# Covering a greasy helical groove on a tail assembly chaperone

## The target and its site

The target is a tail assembly chaperone, one of the proteins that help bacteriophages build their tails; the stretch used here may be one domain of it. Every structure described below is a computer model, and every binding outcome is an estimate drawn from those models, not a laboratory measurement.

Target sequence: MERTIALGAFSFVATPREDDLAVSIIFDGRELNATEFNPKREVPIAEMLADQSRQEDLFLAMHTLRETAFMVGIGAIALDEPVRDAFFEAAEKAVEQAVVEAESFQATKH

The binder is a 68-residue minibinder with three helices. The design that served as the first incumbent was this one.

Starting binder sequence: MSQSEIFDALKALLENPVLKKGYEEKYKLLEEQLKEAKKSGDKVKVKNIKKAAKIEKLFDKVIEKLKQ

In silico complex, binder last:
């Protein structure tokens, strides 16, 4: 069972596997990278995904975006200059959106 | 979800030893790559590495906001 997470101009597809979670990042209609996340939990990963909050979604998205930005920054993921510039601009906006979401959640807390 | 439940989810994600070690190694590699790019005069690579480092810093800010 896949879980799709949207943040800014990015989509992240979390796919449970036997021992880990594969997370793909999609930008401009194309998959740029895939990472793995290995949670040390007793709960099966598929059940974890079924119960995830938006905040847990944000952590998966931010982890995957962070990994991808690192790889693009050092040249391990090769992007043409226009796409690379657009990627970094979109990445900054996505992180700023995540901050706004966290602040908005705090503001409605009573 | 209560603040306690949110914090526990954050801790579970952040306390993965492989993930935690990976972040530390990547930060060190960014610093080494930046030094190399400056030395070779590769202005585009310097720019790209600095943008990657900015995103690392912003990620810390998101974590801090979610803990409140």
């Amino acid at each position: 069972m896949e879980r799709t997470i949207a943040l800014g101009a990015f989509s992240f597809v979390a796919t449970p596997r036997e021992d880990d979670l594969a997370v793909s990042i999609i930008f401009d209609g194309r998959e740029l990278n895939a990472t793995e996340f290995n949670p040390k939990r007793e709960v099966p990963i598929a059940e974890m995904l079924a119960d995830q909050s938006r905040q847990e979604d944000l952590f998966l998205a931010m982890h995957t975006l962070r990994e991808t930005a690192f790889m693009v920054g050092i040249g391990a993921i090769a992007l043409d200059e226009p796409v690379r510039d657009a990627f970094f601009e979109a990445a900054e906006k996505a992180v700023e959106q995540a901050v706004v979401e966290a602040e908005s959640f705090q503001a409605t807390k009573h | 979800m209560s603040q306690s439940e949110i914090f526990d989810a954050l801790k579970a994600l952040l306390e993965n030893p492989v993930l935690k070690k990976g972040y530390e190694e990547k930060y060190k590699l960014l610093e080494e790559q930046l030094k190399e790019a400056k030395k070779s005069g590769d202005k585009v690579k310097v720019k790209n590495i600095k943008k990657a480092a900015k995103i690392e810093k912003l990620f810390d800010k998101v974590i801090e906001k979610l803990k409140q």

The site lies mostly on target helices. Its middle is greasy, with the target's Phe59, Phe70, Phe88, Ala98 and Val99 among the exposed side chains. Charged residues surround it: Arg66, Arg84, Glu67, Asp85, Glu92 and Glu103. In the starting model, the binder's second helix lay near the target's Phe70, while its third helix ran from the target's Arg84 and Asp85 to Glu103. Each round tried one or two replacements on the incumbent, the best design so far.

## The end of the third helix and the target's Phe59

The first round tested p.Leu13Glu + p.Val62Trp. Scored together, the pair was predicted to be strongly beneficial, and it became the new incumbent. Binder residue 62 sits near the end of the third helix. As valine it touched the target's Ala98 and Val99; as tryptophan it kept both and added the target's Phe59 and Met62. Residue 13, on the first helix, gave up its contact with the target's Phe37 and, as glutamate, only came near Asn38. The larger aromatic side chain probably suited this greasy surface, but the round could not separate the two replacements.

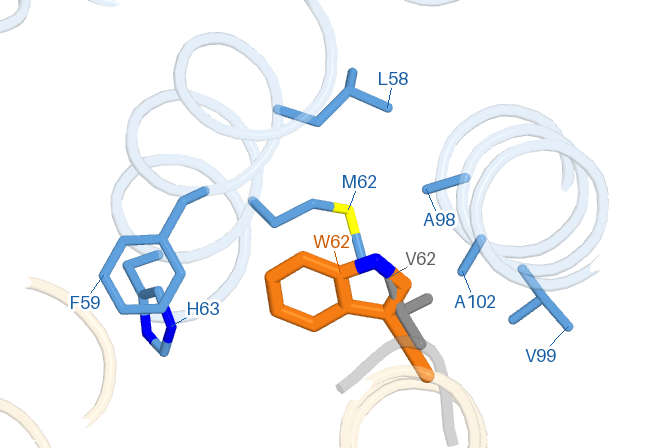
Close-up of p.Val62Trp, with the old side chain in gray, the new one in orange and the target's Leu58, Phe59, Met62, His63, Ala98, Val99 and Ala102 in blue. Here and below, any dashes link polar atoms that lie close in one sampled model; the description keeps to bonds found in a majority of the models.

## The charged rim: the target's Asp85, Arg66 and Glu92

The next round tested p.Lys47Asn. With this replacement, the binder's engagement with the target was predicted to be preserved, about level with the incumbent, which stayed in place. Lys47, at the start of the third helix, had formed a salt bridge with the target's Asp85. Asparagine, which carries no charge, made no lasting contact. In the new model the binder's Lys51 formed a salt bridge with Asp85 instead, which may be why the loss cost so little.

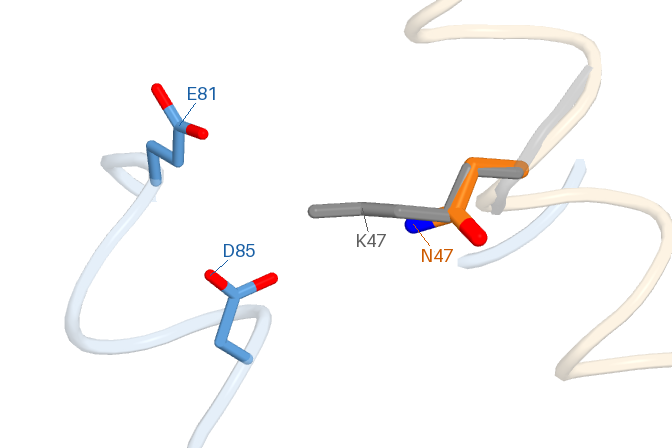
Close-up of p.Lys47Asn, with the target's Glu81 and Asp85.

Then came p.Lys54Arg + p.Phe59Asp, scored against the target with a predicted loss in affinity. The incumbent stayed. Both residues are on the third helix. Arg54 kept lysine's contact and salt bridge with the target's Glu92. The binder's Phe59 had touched the target's Met62, Leu65, Arg66 and Val95; aspartate kept only Met62 and Arg66, gaining a salt bridge with the latter. A small charged side chain is a poor substitute for a greasy ring beside Met62 and Val95, which may explain the drop, though the two replacements were not tested apart.

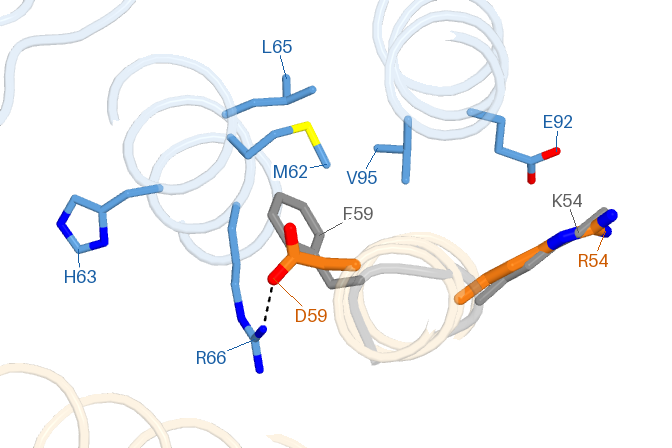
Close-up of p.Lys54Arg + p.Phe59Asp, with the target's Met62, His63, Leu65, Arg66, Glu92 and Val95.

## The second helix and the target's Phe70

Binding was next evaluated for p.Lys26Gln + p.Leu29Tyr, which was predicted to help, and the pair was carried forward as the new incumbent. Both positions are on the second helix. Lys26 had paired with the target's Glu67 through a salt bridge while resting against Phe70; glutamine kept the Phe70 contact and replaced the salt bridge with a hydrogen bond to Glu67. Residue 29 had only skirted the target's Phe70 and Ile74 as leucine, and as tyrosine it made firm contact with both. The added aromatic surface may have helped, but the credit belongs to the pair.

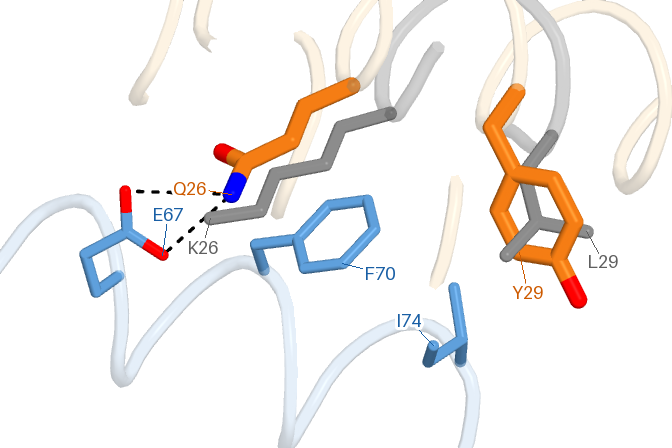
Close-up of p.Lys26Gln + p.Leu29Tyr, with the target's Glu67, Phe70 and Ile74.

The following round tried p.Gln26Gly + p.Ala52Leu. Per the model, this pair probably impaired recognition of the target, and it was dropped. Glycine has no side chain, so position 26 lost its hydrogen bond to the target's Glu67 and nearly all its contact with Phe70. Residue 52, on the third helix, changed from a small alanine grazing the target's Ala69, Phe70, Gly73 and Phe88 to a leucine in fuller contact with Ala69 and Phe70. Meanwhile the binder's Tyr29 lost its contact with Phe70. The extra bulk at 52 may have disturbed its neighbors, but the missing side chain at 26 could equally be to blame.

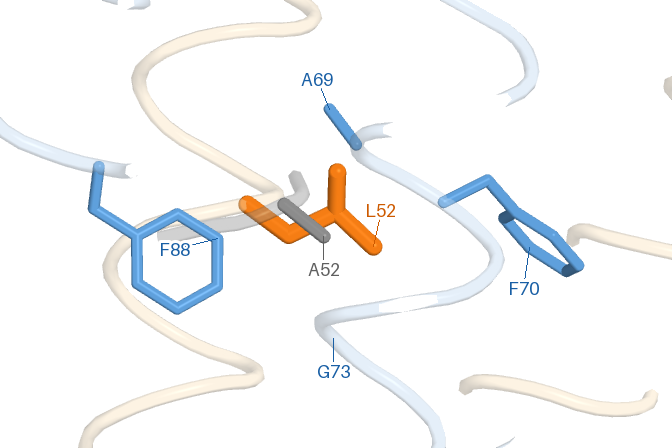
Close-up of p.Ala52Leu, with the target's Ala69, Phe70, Gly73 and Phe88.

## Aromatic and charged side chains around position 62

Next was p.Gln26His + p.Trp62Tyr, scored as inconsequential: the prediction was about level with the incumbent, which remained. His26 kept the hydrogen bond to the target's Glu67 and the contact with Phe70. Tyr62 held on to the target's Phe59, Met62, Ala98 and Val99, let go of Leu58, reached Ala102 and formed a hydrogen bond to the backbone of Phe59. Both new side chains did much the same work as the old ones, which fits the level result.

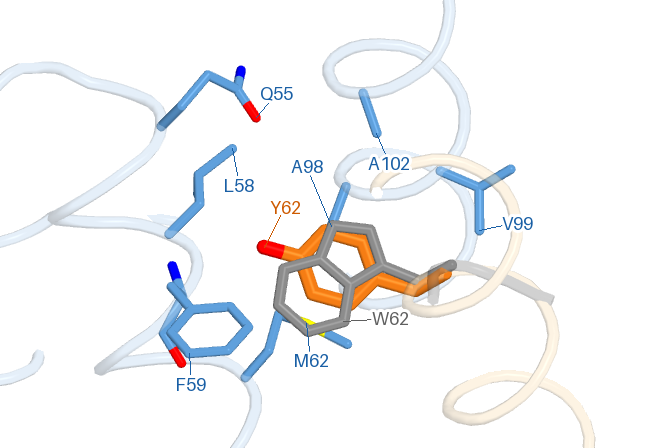
Close-up of p.Trp62Tyr, with the target's Gln55, Leu58, Phe59, Met62, Ala98, Val99 and Ala102.

The same position was changed again in p.Trp62Arg. If the binder took on this replacement, its engagement with the target was predicted to be severely impaired, so the incumbent stayed. Tryptophan's contacts with the target's Leu58, Phe59, Met62 and Ala98 all disappeared. Arginine kept Val99, touched Val95 and formed a salt bridge with Glu96. One new charge pair probably could not make up for the lost greasy contact.

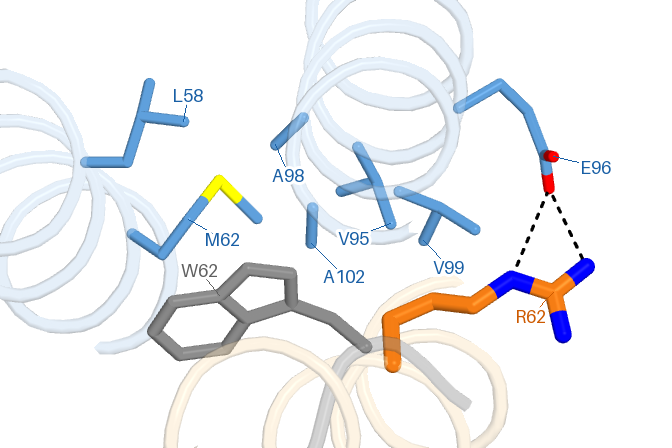
Close-up of p.Trp62Arg, with the target's Leu58, Met62, Val95, Glu96, Ala98, Val99 and Ala102.

The next variant, p.Phe59Leu, was scored against the target with no predicted change in affinity, and the incumbent was kept. The binder's Phe59 had touched the target's Met62, His63 and Arg66. Leucine kept Met62 and Arg66 and exchanged His63 for Val95. Leucine is smaller and not aromatic, but it is still greasy, and that appears to have been enough here.

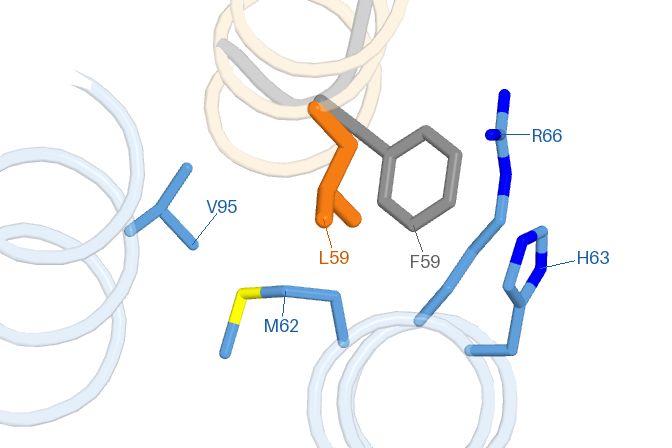
Close-up of p.Phe59Leu, with the target's Met62, His63, Arg66 and Val95.

## The middle of the third helix, and a site away from the target

Binding was then evaluated for p.Ile49Val + p.Lys51Gln, which was predicted neither to help nor to hurt, leaving the incumbent unchanged. Residue 49 only skimmed the target's Gly73, as isoleucine and as valine alike. Residue 51 rested on the target's Phe88 both before and after. With these local contacts intact, a level result is unsurprising.

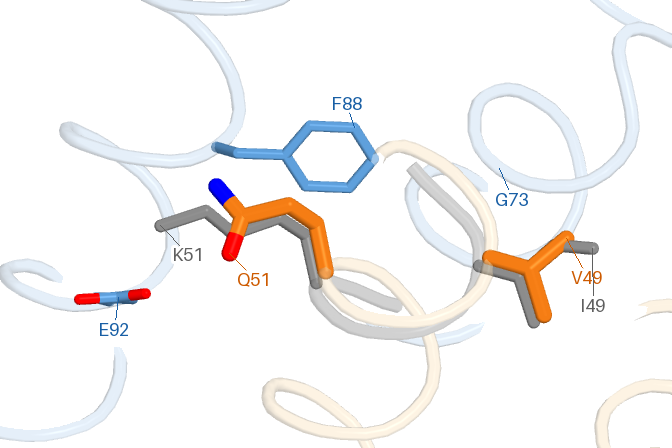
Close-up of p.Ile49Val + p.Lys51Gln, with the target's Gly73, Phe88 and Glu92.

The round after that tested p.Lys38Glu. Per the model, it probably enhanced recognition of the target, and it became the new incumbent. Residue 38 lies toward the end of the second helix and made no lasting contact with the target as lysine or as glutamate. Elsewhere, the binder's Gln26 gained a hydrogen bond to the target's Arg66. Nothing in the contacts shows how a change at 38 would bring that about, so the gain remains unexplained.

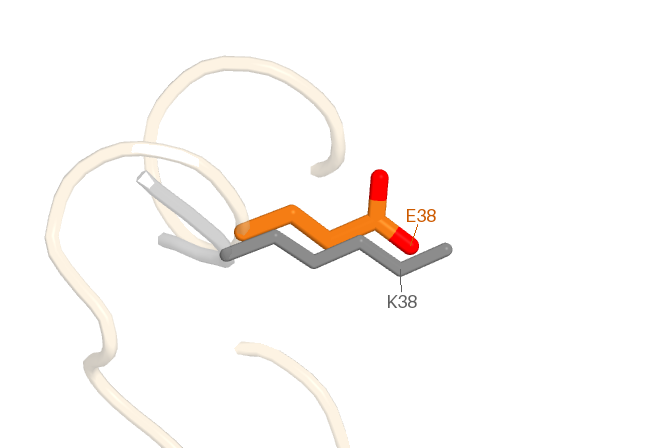
Close-up of p.Lys38Glu, with no target residue near enough to be drawn.

## The inner faces of the first and second helices

Next, p.Leu19Ile + p.Tyr29His was scored and predicted to be strongly detrimental, so it was not kept. Leu19, at the start of the second helix, had only brushed the target's His63, and isoleucine lost even that. His29 still touched the target's Phe70 and Ile74, as tyrosine had. The clearer change was at the binder's Gln26, which lost its hydrogen bonds to the target's Arg66 and Glu67. Histidine is smaller and more polar than tyrosine, which may matter beside Phe70, but the contacts do not fully account for so large a drop or divide it between the two replacements.

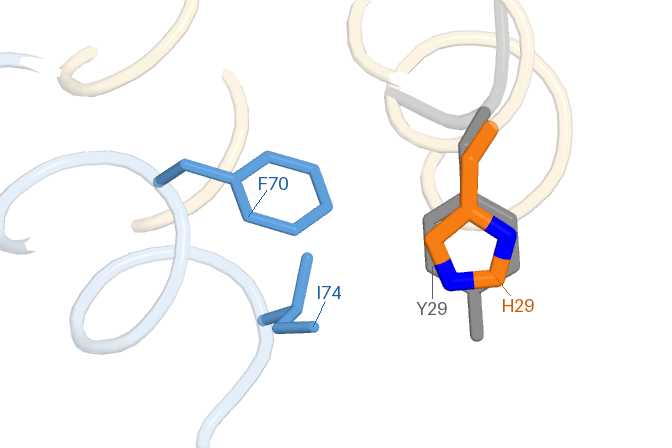
Close-up of p.Tyr29His, with the target's Phe70 and Ile74.

The following round paired p.Leu10Arg + p.Leu19Ala. With both in place, the binder's engagement with the target was predicted to be impaired, and the incumbent held. Residue 10 is on the first helix, where leucine rested on the target's Phe59. Arginine kept that contact and added Pro39. Alanine at 19 lost the faint approach to His63, and the backbone of the binder's Lys65 lost its hydrogen bond to the target's Gln106. Placing a charge against Phe59 may have been unfavorable, though the share owed to each replacement is unknown.

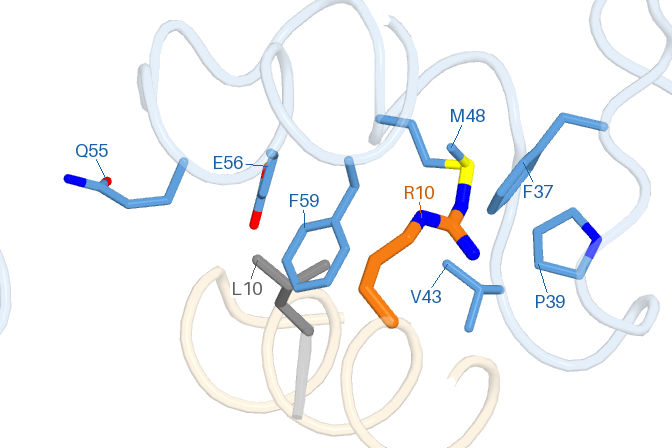
Close-up of p.Leu10Arg, with the target's Phe37, Pro39, Val43, Met48, Gln55, Glu56 and Phe59.

## The target's Arg66 and Glu67

The next variant, p.Glu56Lys, was scored against the target with a predicted loss in affinity, and it was set aside. The binder's Glu56, on the third helix, had held the target's Arg66 through a salt bridge. Lysine made no lasting contact there. Two positive charges repel, which probably explains the drop, even though the binder's Tyr27 picked up a hydrogen bond to Arg66.

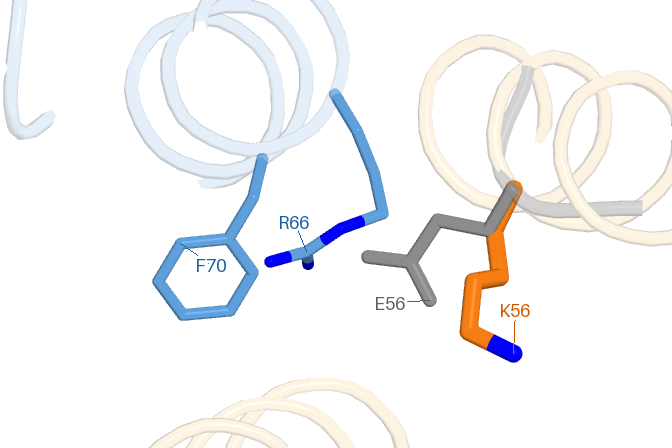
Close-up of p.Glu56Lys, with the target's Arg66 and Phe70.

Then p.Gln26Gly was evaluated on its own, and it was predicted to hurt binding badly. The incumbent stayed. By this point Gln26 formed hydrogen bonds to both Arg66 and Glu67 of the target and rested on Phe70. Glycine left only a faint approach to Phe70. With no second replacement to share the blame, the loss can be assigned to this position, most likely because the side chain was gone.

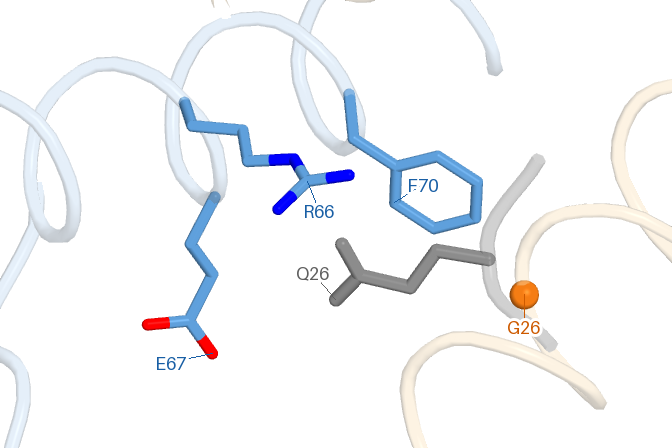
Close-up of p.Gln26Gly, with the target's Arg66, Glu67 and Phe70.

## Both ends of the third helix

The next round tested p.Asn48Asp + p.Ala52Leu. Per the model, the pair probably impaired recognition of the target by a wide margin, and it was dropped. The binder's Asn48 had formed a hydrogen bond to the target's Arg84 and touched Gly73 and Phe88. Aspartate turned the hydrogen bond into a salt bridge but lost Gly73 and placed a negative charge near the target's Asp85. Leu52 again gained contact with Ala69 and Phe70, while the neighboring Ile55 lost Ala69 and Ala91. Repulsion from Asp85 and crowding at 52 are both plausible causes, and the round does not choose between them.

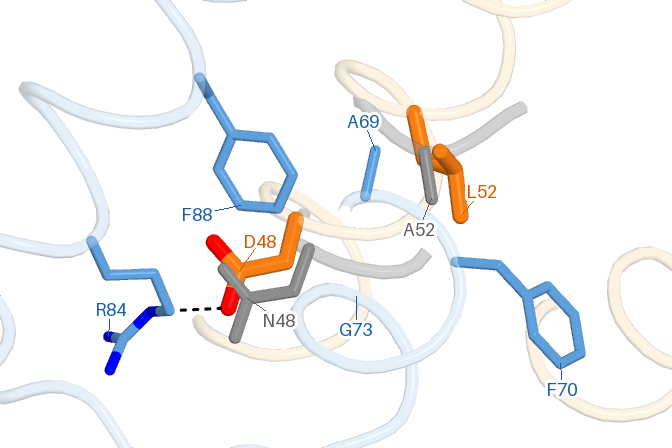
Close-up of p.Asn48Asp + p.Ala52Leu, with the target's Ala69, Phe70, Gly73, Arg84 and Phe88.

Another round returned to position 62 with p.Trp62Val. Scored alone, it was predicted to be strongly detrimental, and the incumbent stayed. Valine kept the target's Met62, Ala98 and Val99 and added Val95, but lost Leu58 and Phe59. Valine is greasy but much smaller, so size probably matters here as well as greasiness. This round also showed, in a way the first could not, that the predicted strength of the incumbent depended on the tryptophan itself.

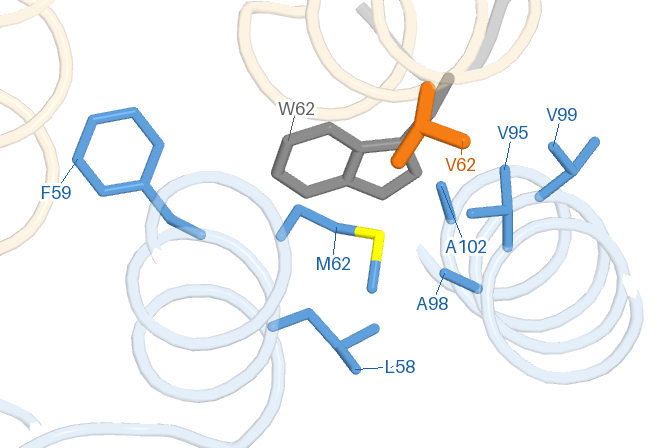
Close-up of p.Trp62Val, with the target's Leu58, Phe59, Met62, Val95, Ala98, Val99 and Ala102.

## The whole interface

The overall best was therefore the incumbent set by p.Lys38Glu. It carried p.Leu13Glu + p.Lys26Gln + p.Leu29Tyr + p.Lys38Glu + p.Val62Trp and was predicted to bind far better than the starting design.

Final binder sequence: MSQSEIFDALKAELENPVLKKGYEEQYKYLEEQLKEAEKSGDKVKVKNIKKAAKIEKLFDKWIEKLKQ

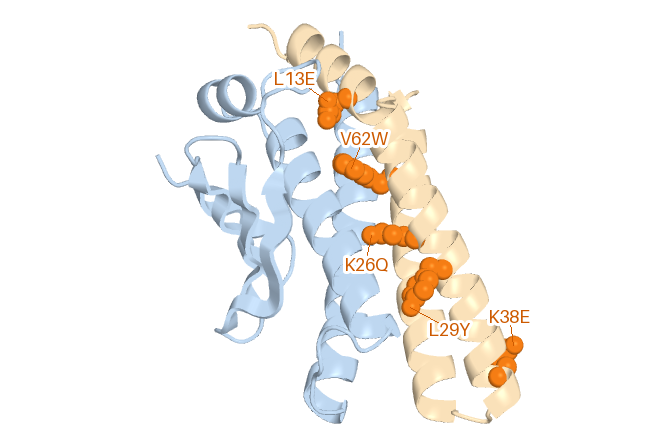
The whole final complex, with the target in pale blue, the binder in pale orange and the side chains that differ from the start as orange spheres.

## What this target wants from a binder

The predictions favored a large aromatic side chain at binder position 62, over the target's Phe59, Met62, Ala98 and Val99. Tryptophan did well and tyrosine seemed to match it, though tyrosine was tested alongside another change. Valine was too small and arginine was a poor fit. Position 59 appeared to need a greasy side chain, with leucine serving as well as phenylalanine; aspartate fared worse, but in company.

On the second helix, position 26 called for a side chain that could hydrogen-bond near the target's Glu67 and still rest on Phe70. Glutamine served, histidine seemed to, and glycine did not. Tyrosine at 29 looked favorable beside Phe70 and Ile74, although neither change there was tested alone.

On the rim, a negative charge at 56 suited the target's Arg66, and a positive one did not. The salt bridge from position 47 to Asp85 seemed dispensable. The predictions advised caution about adding bulk at 52, a negative charge at 48 near Asp85, or a positive charge at 10 against Phe59, though each was tested only in combination. Glutamate at 38 was favored for reasons the contacts do not reveal, a reminder that a useful change need not touch the target.